# Fitting an antibody to a helical patch of small side chains

How does an antibody grip a surface rich in glycine, alanine and serine? Such residues offer little to wrap around, leaving shallow packing, hydroxyl groups and exposed backbone, here flanked by arginines. The site belongs to a possible transcriptional regulator from Rhodococcus, and the binder is an antibody Fv. Every structure and binding outcome here comes from computation, not experiment.

Target sequence: MTRRKCHGHTLGRTSIGFDATAAATIREHRLEACRQAMVAPRNTPRSLTDIATQFGFVDLSVFSGAFTATHGISPSRYREQHR

Starting Fv: VH: EVQLVESGGGLVQPGGSLRLSCAASGYTIDNYNMNWVRQAPGKGLEWVGMIYPSLNTKRYNQKFKDRFTISVDKSKNTLYLQMNSLRAEDTAVYYCARLDFDGDIISKVYWGQGTLVTVSS VL: DIQMTQSPSSLSASVGDRVTITCRASKTISSDLAWYQQKPGKAPKLLIYSASSLQSGVPSRFSGSGSGTDFTLTISSLQPEDFATYYCQQFDRFPYTFGQGTKVEIK

Co-folded model of the target and the binder:
């Protein structure tokens, strides 16, 4: 039996303030996972689209909107600054 | 079909307060970069700030940070600008705008028609 | 903050002229730069995004170029409906600053 939804990783029957909080927490975790993947050392950089979709963003445009609001610059700019 | 309609402008005395509204239709504002931009009469455009509603992340032009607050009511699909301690130089048309990303760049901007705020004795 | 400086502040030109407007950033920025047209009493209209990409429905006489600190909007053959004020705006980093505007008057 799954626990009550207190940490925002479950998409159960939420439709009120808890739903909004849970969705925001999930989005925050997805954003941080993307950020870590973007700056991870690699011989060949992964495409931003692949990173965004791996962590649950429907496309790069949705990811870029959320990322830019959070970090103040675009994902491409962020990755360039953190090579 | 995306429409943004500002309201709440009018005449206010210096030191007063005013709340502007931007009613959005044709989409839900939750996951969009929603902005306020102003333009004093005969002057240029000035970015005021933004909110990303689902994250409640706000960014302000530092010029306004102490006096202006951006908020949303998701149930009304409406963006707000609360303006306090108003000064004559805050007289302007205030626009709301939605920024759209195509990939990693901003490729489209939807504008409202603007609402006039006049700060005068 | 990134200051955007437009040149010239105003100009007068004839129908058919080539018009060039520049926008200079106070620091190197990405090419996430927009150009707008604004007519009196109207909201701005996006012409160019990403420095050089033409927005759908905008006539091909408008073009944009540049990178780094120097950006240019060109109208290849000015038309009567191009009387307006033009603004650049950078989307590289907050605050999303505009240039001060360039008023184009048609003789």
């Amino acid at each position: 039996m799954t626990r009550r939804k207190c940490h925002g990783h479950t998409l159960g029957r939420t439709s009120i303030g808890f739903d909004a909080t849970a969705a925001a927490t999930i989005r925050e975790h997805r954003l941080e996972a993307c950020r870590q993947a973007m700056v991870a050392p690699r011989n060949t950089p992964r495409s931003l689209t692949d990173i965004a979709t791996q962590f649950g963003f429907v496309d790069l445009s949705v990811f870029s909107g959320a990322f830019t609001a959070t970090h103040g610059i675009s994902p491409s700019r962020y990755r360039e600054q953190h090579r | 079909e995306v429409q943004l309609v500002e309201s709440g402008g009018g005449l206010v005395q210096p030191g007063g307060s005013l709340r502007l509204s931007c009613a959005a239709s044709g989409y839900t504002i939750d996951n969009y970069n929603m902005n306020w931009v102003r333009q004093a009469p005969g002057k240029g455009l000035e970015w005021v700030g933004m909110i990303y509603p689902s994250l409640n992340t706000k960014r302000y032009n530092q010029k306004f940070k102490d006096r202006f607050t951006i908020s949303v009511d998701k149930s009304k699909n409406t963006l707000y600008l609360q303006m306090n301690s108003l000064r004559a130089e805050d007289t302007a048309v205030y626009y709301c705008a939605r920024l759209d990303f195509d990939g990693d760049i901003i490729s489209k901007v939807y504008w409202g028609q603007g609402t006039l705020v006049t700060v005068s004795s | 903050d990134i200051q955007m400086t437009q040149s010239p502040s105003s100009l007068s030109a004839s129908v058919g002229d080539r018009v060039t407007i520049t926008c200079r950033a106070s620091k190197t920025i990405s090419s996430d730069l927009a150009w707008y047209q604004q007519k009196p009493g109207k909201a701005p209209k996006l012409l160019i995004y990403s420095a050089s990409s033409l927005q759908s429905g905008v006539p091909s006489r408008f073009s944009g170029s540049g990178s780094g600190t120097d950006f240019t909007l060109t109208i290849s053959s000015l038309q009567p409906e191009d009387f307006a004020t033009y603004y650049c705006q950078q989307f590289d980093r907050f605050p999303y600053t505009f240039g001060q505007g360039t008023k184009v008057e048609i003789k």

Binder residues carry VH or VL and are numbered sequentially along each chain; unprefixed residues are the target's. Each step edits the parent, the best design so far.

## Step 1

What happens to binding with VH D104R? It is predicted to deteriorate. The CDR-H3 aspartate hydrogen-bonds to S64, S74 and S76, whereas arginine keeps only S76. A carboxylate probably suits this cluster of hydroxyl donors better. The parent stays.

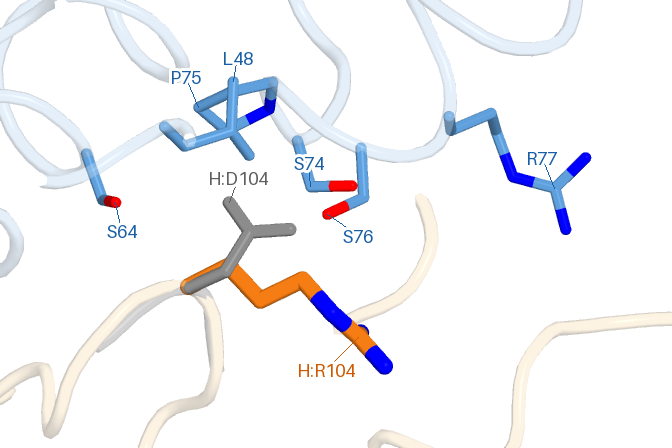
VH D104R near S64, S74 and S76, with the old side chain gray, the new one orange and target residues blue. Only one of the repeated predictions is pictured each time, with dashes for its possible hydrogen bonds; the text goes by what most predictions agree on, which may be fewer bonds.

## Step 2

Does VL I29V disrupt association? No, modelled association is about the same. The CDR-L1 isoleucine only grazes R77, so the shorter valine has little to lose. The edit is not kept.

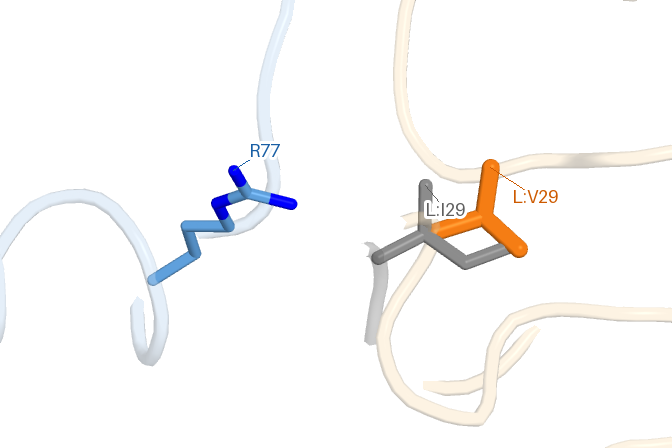
VL I29V near R77.

## Step 3

With VH Y52T + VL R93N, would binding suffer? Yes, severely in the prediction, and no reliable complex emerges. The edits remove a ring lying on G65, A66 and A69 and a positive charge near R77. Lost packing may outweigh any eased repulsion. Both are dropped.

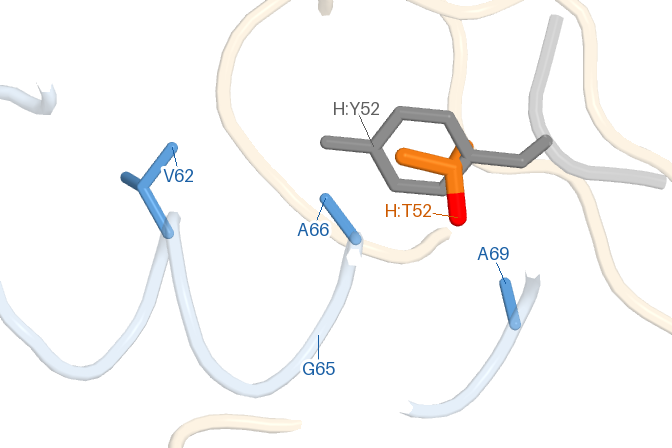
VH Y52T beside G65, A66 and A69.

## Step 4

Is binding better or worse with VH N31S + VH L55R + VH G103I + VH D104G? Far worse, as modelled, so the parent stands. It packs VH L55 against R27 and A66 and bonds to the target's serines through VH G103 and VH D104. The variant's placement is uncertain, and no single edit can be blamed.

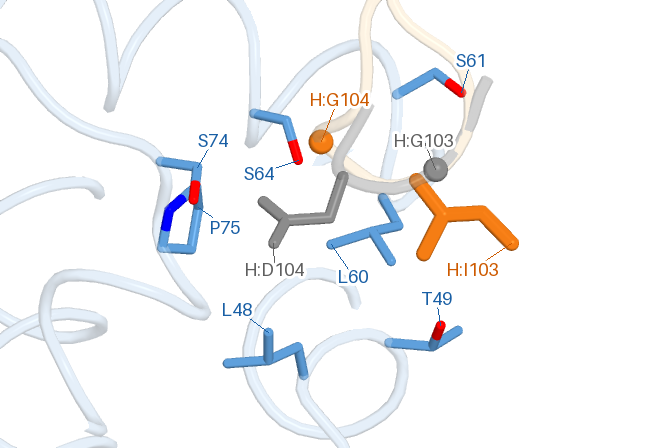
VH G103I + VH D104G near S61, S64 and S74.

## Step 5

How does binding respond to VH N31Y + VH L55D + VH F101W + VH D102V? Predicted binding falls sharply, with no dependable pose. Tryptophan may crowd the stretch from S61 to T68 where VH F101 lies, and aspartate may replace leucine's packing poorly. All are discarded.

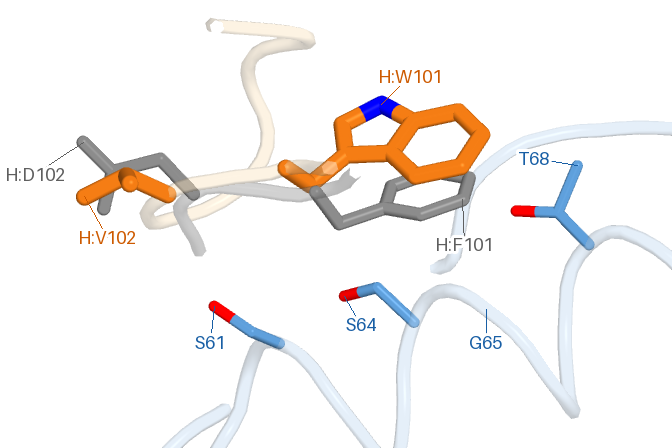
VH F101W + VH D102V near S61, S64, G65 and T68.

## Step 6

Does VH M50Y disrupt association? Yes, badly in the model, which cannot place the binder confidently. Flexible methionine in CDR-H2 rests against A69, where a rigid ring probably lacks room. Methionine stays.

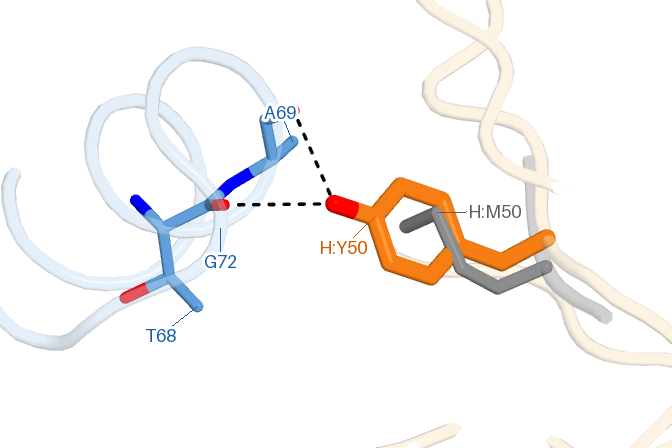
VH M50Y beside T68, A69 and G72.

## Step 7

Would binding suffer under VH N31D + VH Y52F + VH F101L + VL F94Y? Yes, it is predicted to weaken. VH D31 gains a salt bridge to R27, and both swapped rings keep their partners, but VH L101 no longer reaches G65 or T68. That loss may contribute, though it is not isolated. None is kept.

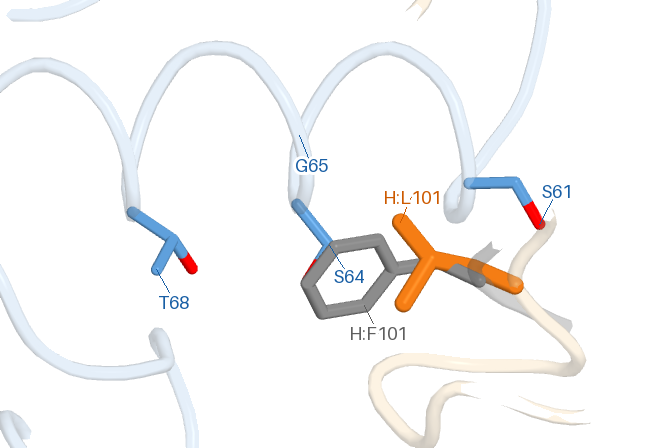
VH F101L beside S61, S64, G65 and T68.

## Step 8

Does VH Y52H leave binding better or worse? Better, by prediction. The smaller CDR-H2 ring still covers A66 and A69 but leaves G65, where VH N33 now packs and hydrogen-bonds to the backbone. Histidine may make room for this neighbour while preserving a flat contact. This becomes the parent.

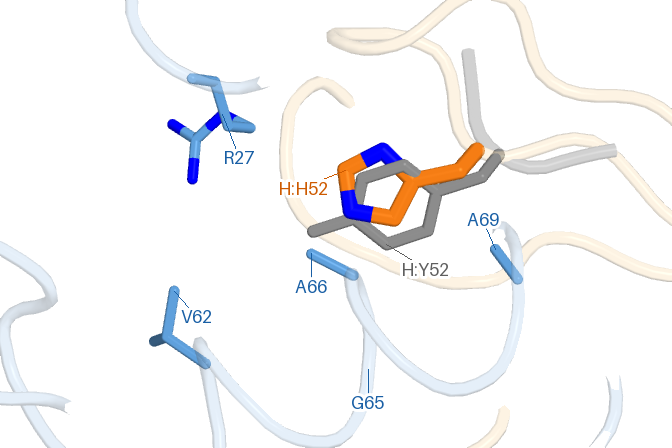
VH Y52H beside G65, A66 and A69.

## Step 9

What happens with VH F101R + VH D104E? Predicted binding improves, and the binder shifts. Arginine gives up the packing on S61, S64 and G65, while the longer glutamate trades the serines for the L48 backbone and a salt bridge to R79. VH Y32 bonds to D59 and VH D102 to S74, although VH G103 loses its backbone bonds. Both edits carry forward, sharing the credit.

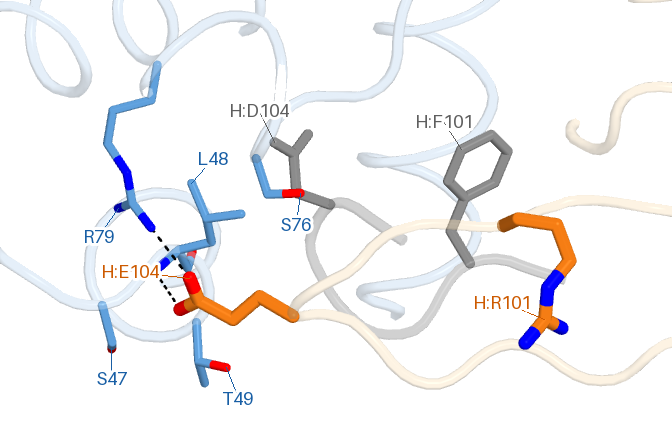
VH F101R + VH D104E with L48, S76 and R79.

## Step 10

Does VH S54T + VH R98Y disrupt association? No, computed association holds roughly level. Neither position makes firm contact before or after. The pose moves, returning VH R101 to S61 and S64 but breaking the bonds to D59 and S74, perhaps an even trade. The parent remains.

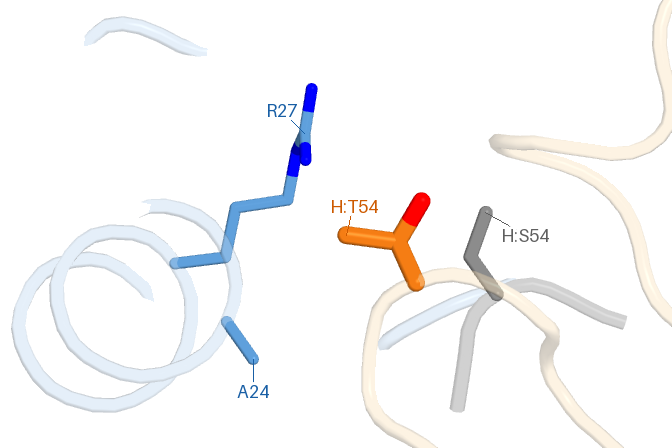
VH S54T near A24 and R27.

## Step 11

If VH D100S + VL D92W were made, would binding suffer? Yes, heavily, according to the model. Tryptophan in CDR-L3 still touches R77 but cannot replace aspartate's salt bridge, a likely cost. VH D100 only brushes G65, yet VH bonds to D59 and S74 also vanish. Neither edit survives.

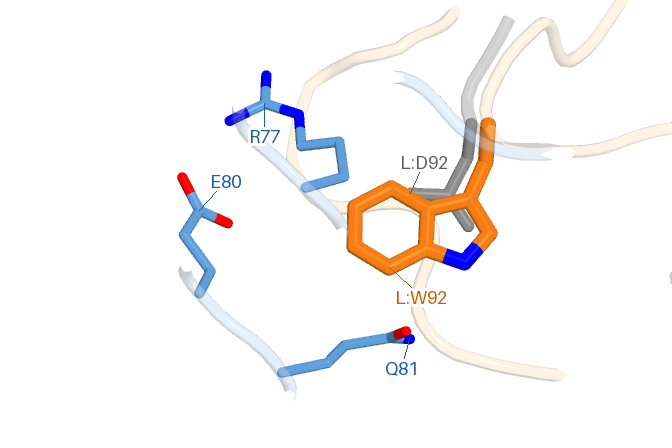
VL D92W near R77, E80 and Q81.

## Step 12

Is binding better or worse with VH L55N + VL S30T? Much worse in the prediction, with no trustworthy pose. VH L55 lies against R27 and A66, and VL S30 against R77. A polar amide may substitute poorly for leucine, though threonine could also matter. Both are dropped.

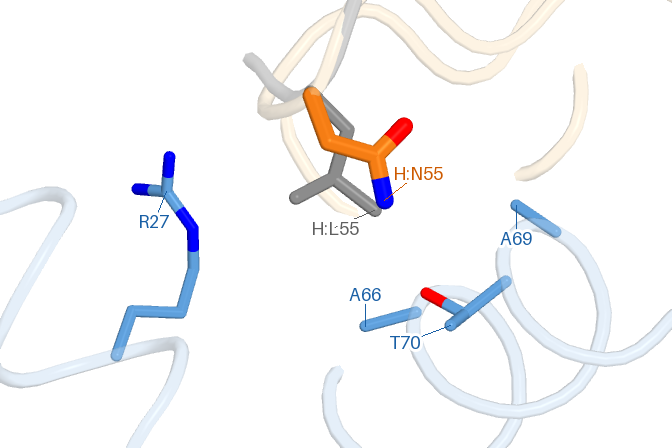
VH L55N near R27 and A66.

## Step 13

What does VL I29T + VL F94H do to binding? Modelled binding deteriorates greatly. Histidine retains T68 and G72, and threonine still skims R77, while VL D32 loses its packing there. Both replacements are more polar, but the contacts hardly explain so large a drop. The parent stays.

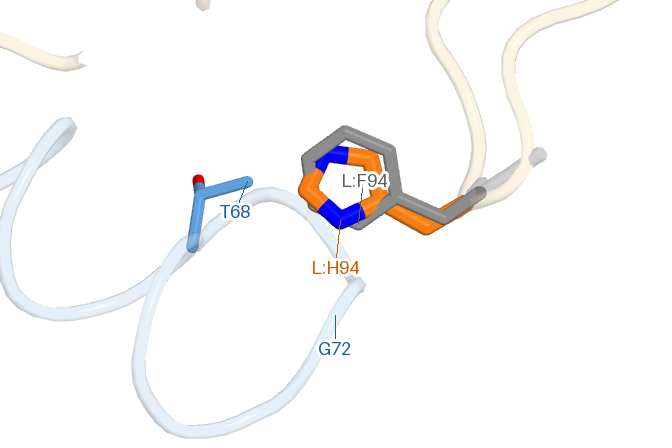
VL F94H beside T68 and G72.

## Step 14

Does VH N33I + VH T57V + VH R101F + VL S30W disrupt association? No, predicted association strengthens. In a shifted pose, the restored phenylalanine covers S61, S64, G65 and T68, and VH G103 regains its backbone bonds, while those to D59 and S74 go. Isoleucine exchanges a G65 hydrogen bond for added packing on A69; valine keeps A69, and tryptophan keeps R77. Nonpolar surface plausibly suits this helix face, but the gain belongs to the whole set, which becomes the parent.

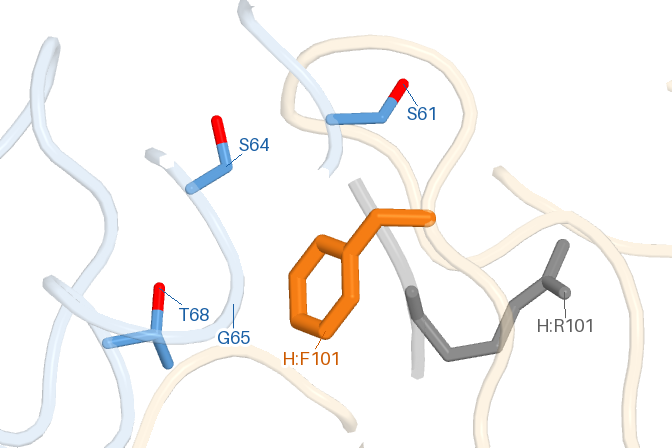
VH R101F beside S61, S64, G65 and T68.

## Step 15

Would binding suffer with VH I33K + VH L55I + VH F101I + VH G103Y? Yes, a steep loss is predicted, and the pose is unresolved. All four positions meet the helix from S61 to A69. Buried charge, altered branching or added bulk could each be responsible. The set is rejected.

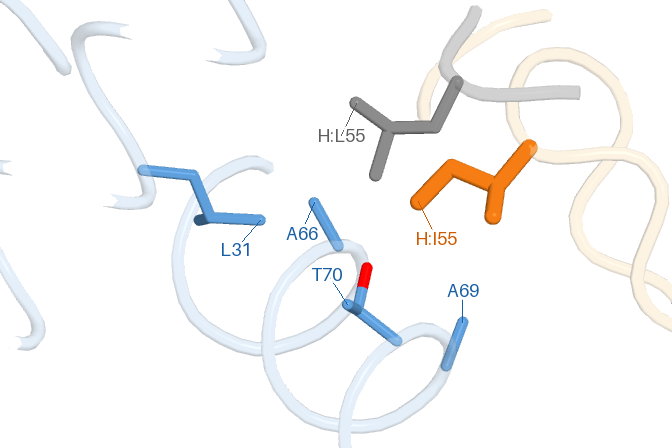
VH L55I near L31, A66, A69 and T70.

## Step 16

Does VH S54N + VH G103R leave binding better or worse? Neither; computed binding is about equal. Asparagine engages R27, and arginine reaches L60 while preserving the backbone bonds to S61 and S64. Those bonds evidently do not require glycine, and extra contacts need not help. The parent is retained.

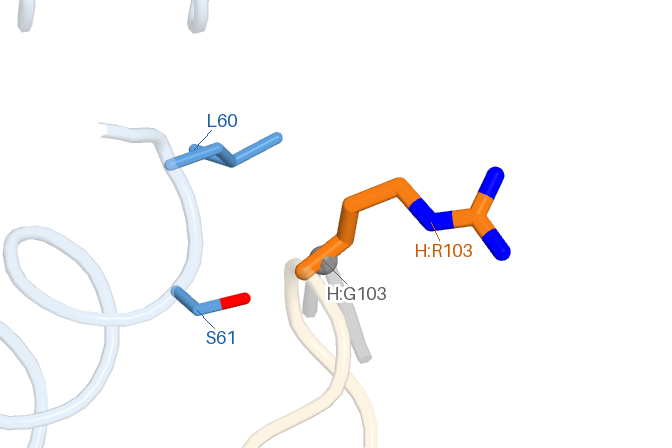
VH G103R near L60 and S61.

## Step 17

What happens when the binder carries VL F94Y? Binding is expected to deteriorate. The CDR-L3 ring keeps G72 but loses T68, suggesting that the added hydroxyl fits poorly. This edit may also have contributed in step 7. Phenylalanine stays.

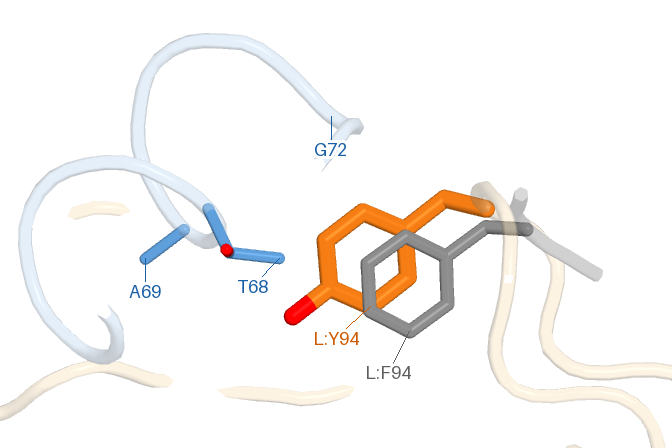
VL F94Y beside T68, A69 and G72.

## Step 18

Does VH L55Y + VH F101G disrupt association? Yes, severely, as modelled. Tyrosine adds packing on R27 and L31 and a bond to the R27 backbone. Glycine, however, surrenders all of phenylalanine's packing, and VH G103 loses S64, perhaps because the loop loosens. Neither is kept.

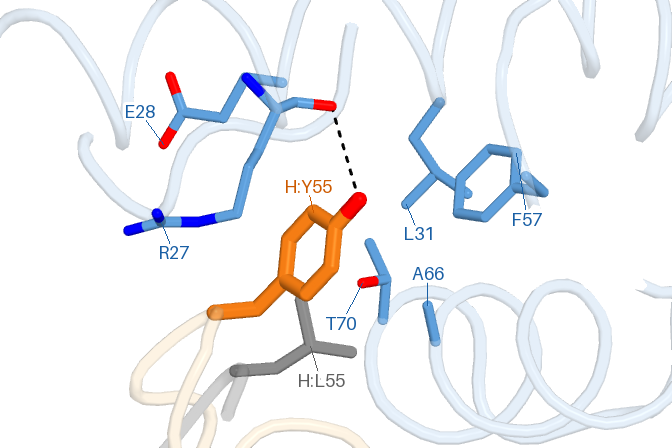
VH L55Y near R27, L31 and A66.

## What this target wants

The best design comes from step 14 and is predicted to bind far better than the start. It carries VH N33I + VH Y52H + VH T57V + VH D104E + VL S30W.

Final Fv: VH: EVQLVESGGGLVQPGGSLRLSCAASGYTIDNYIMNWVRQAPGKGLEWVGMIHPSLNVKRYNQKFKDRFTISVDKSKNTLYLQMNSLRAEDTAVYYCARLDFDGEIISKVYWGQGTLVTVSS VL: DIQMTQSPSSLSASVGDRVTITCRASKTIWSDLAWYQQKPGKAPKLLIYSASSLQSGVPSRFSGSGSGTDFTLTISSLQPEDFATYYCQQFDRFPYTFGQGTKVEIK

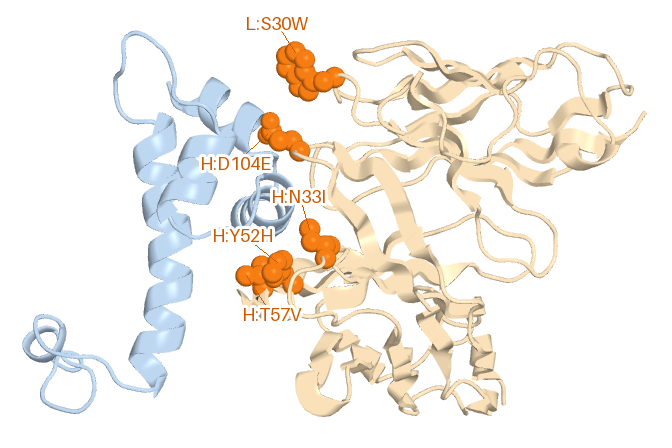
The final complex, with the target pale blue, the binder pale orange and side chains that differ from the start as orange spheres.

The predictions favor close, mostly nonpolar packing over G65, A66 and A69, supplied by VH I33, VH M50, VH L55 and VH V57 alongside the compact ring of VH H52. Phenylalanines at VH 101 and VL 94 extend this cover from S61 to G72, although arginine at VH 101 is tolerated with VH E104 in a shifted pose.

Polar contacts surround that centre. VH R59 bonds to the backbone of A69 and T70, and the CDR-H3 backbone to S61 and S64. An acid at VH 104 meets S76, while VL D32 and VL D92 pair with R77, against which VL W30 packs.

The clearest things to avoid, each tested alone, are tyrosine at VH 50 or VL 94 and arginine at VH 104. Combined edits also caution against replacing VH L55, shrinking VH F101 or removing the charge of VL D92.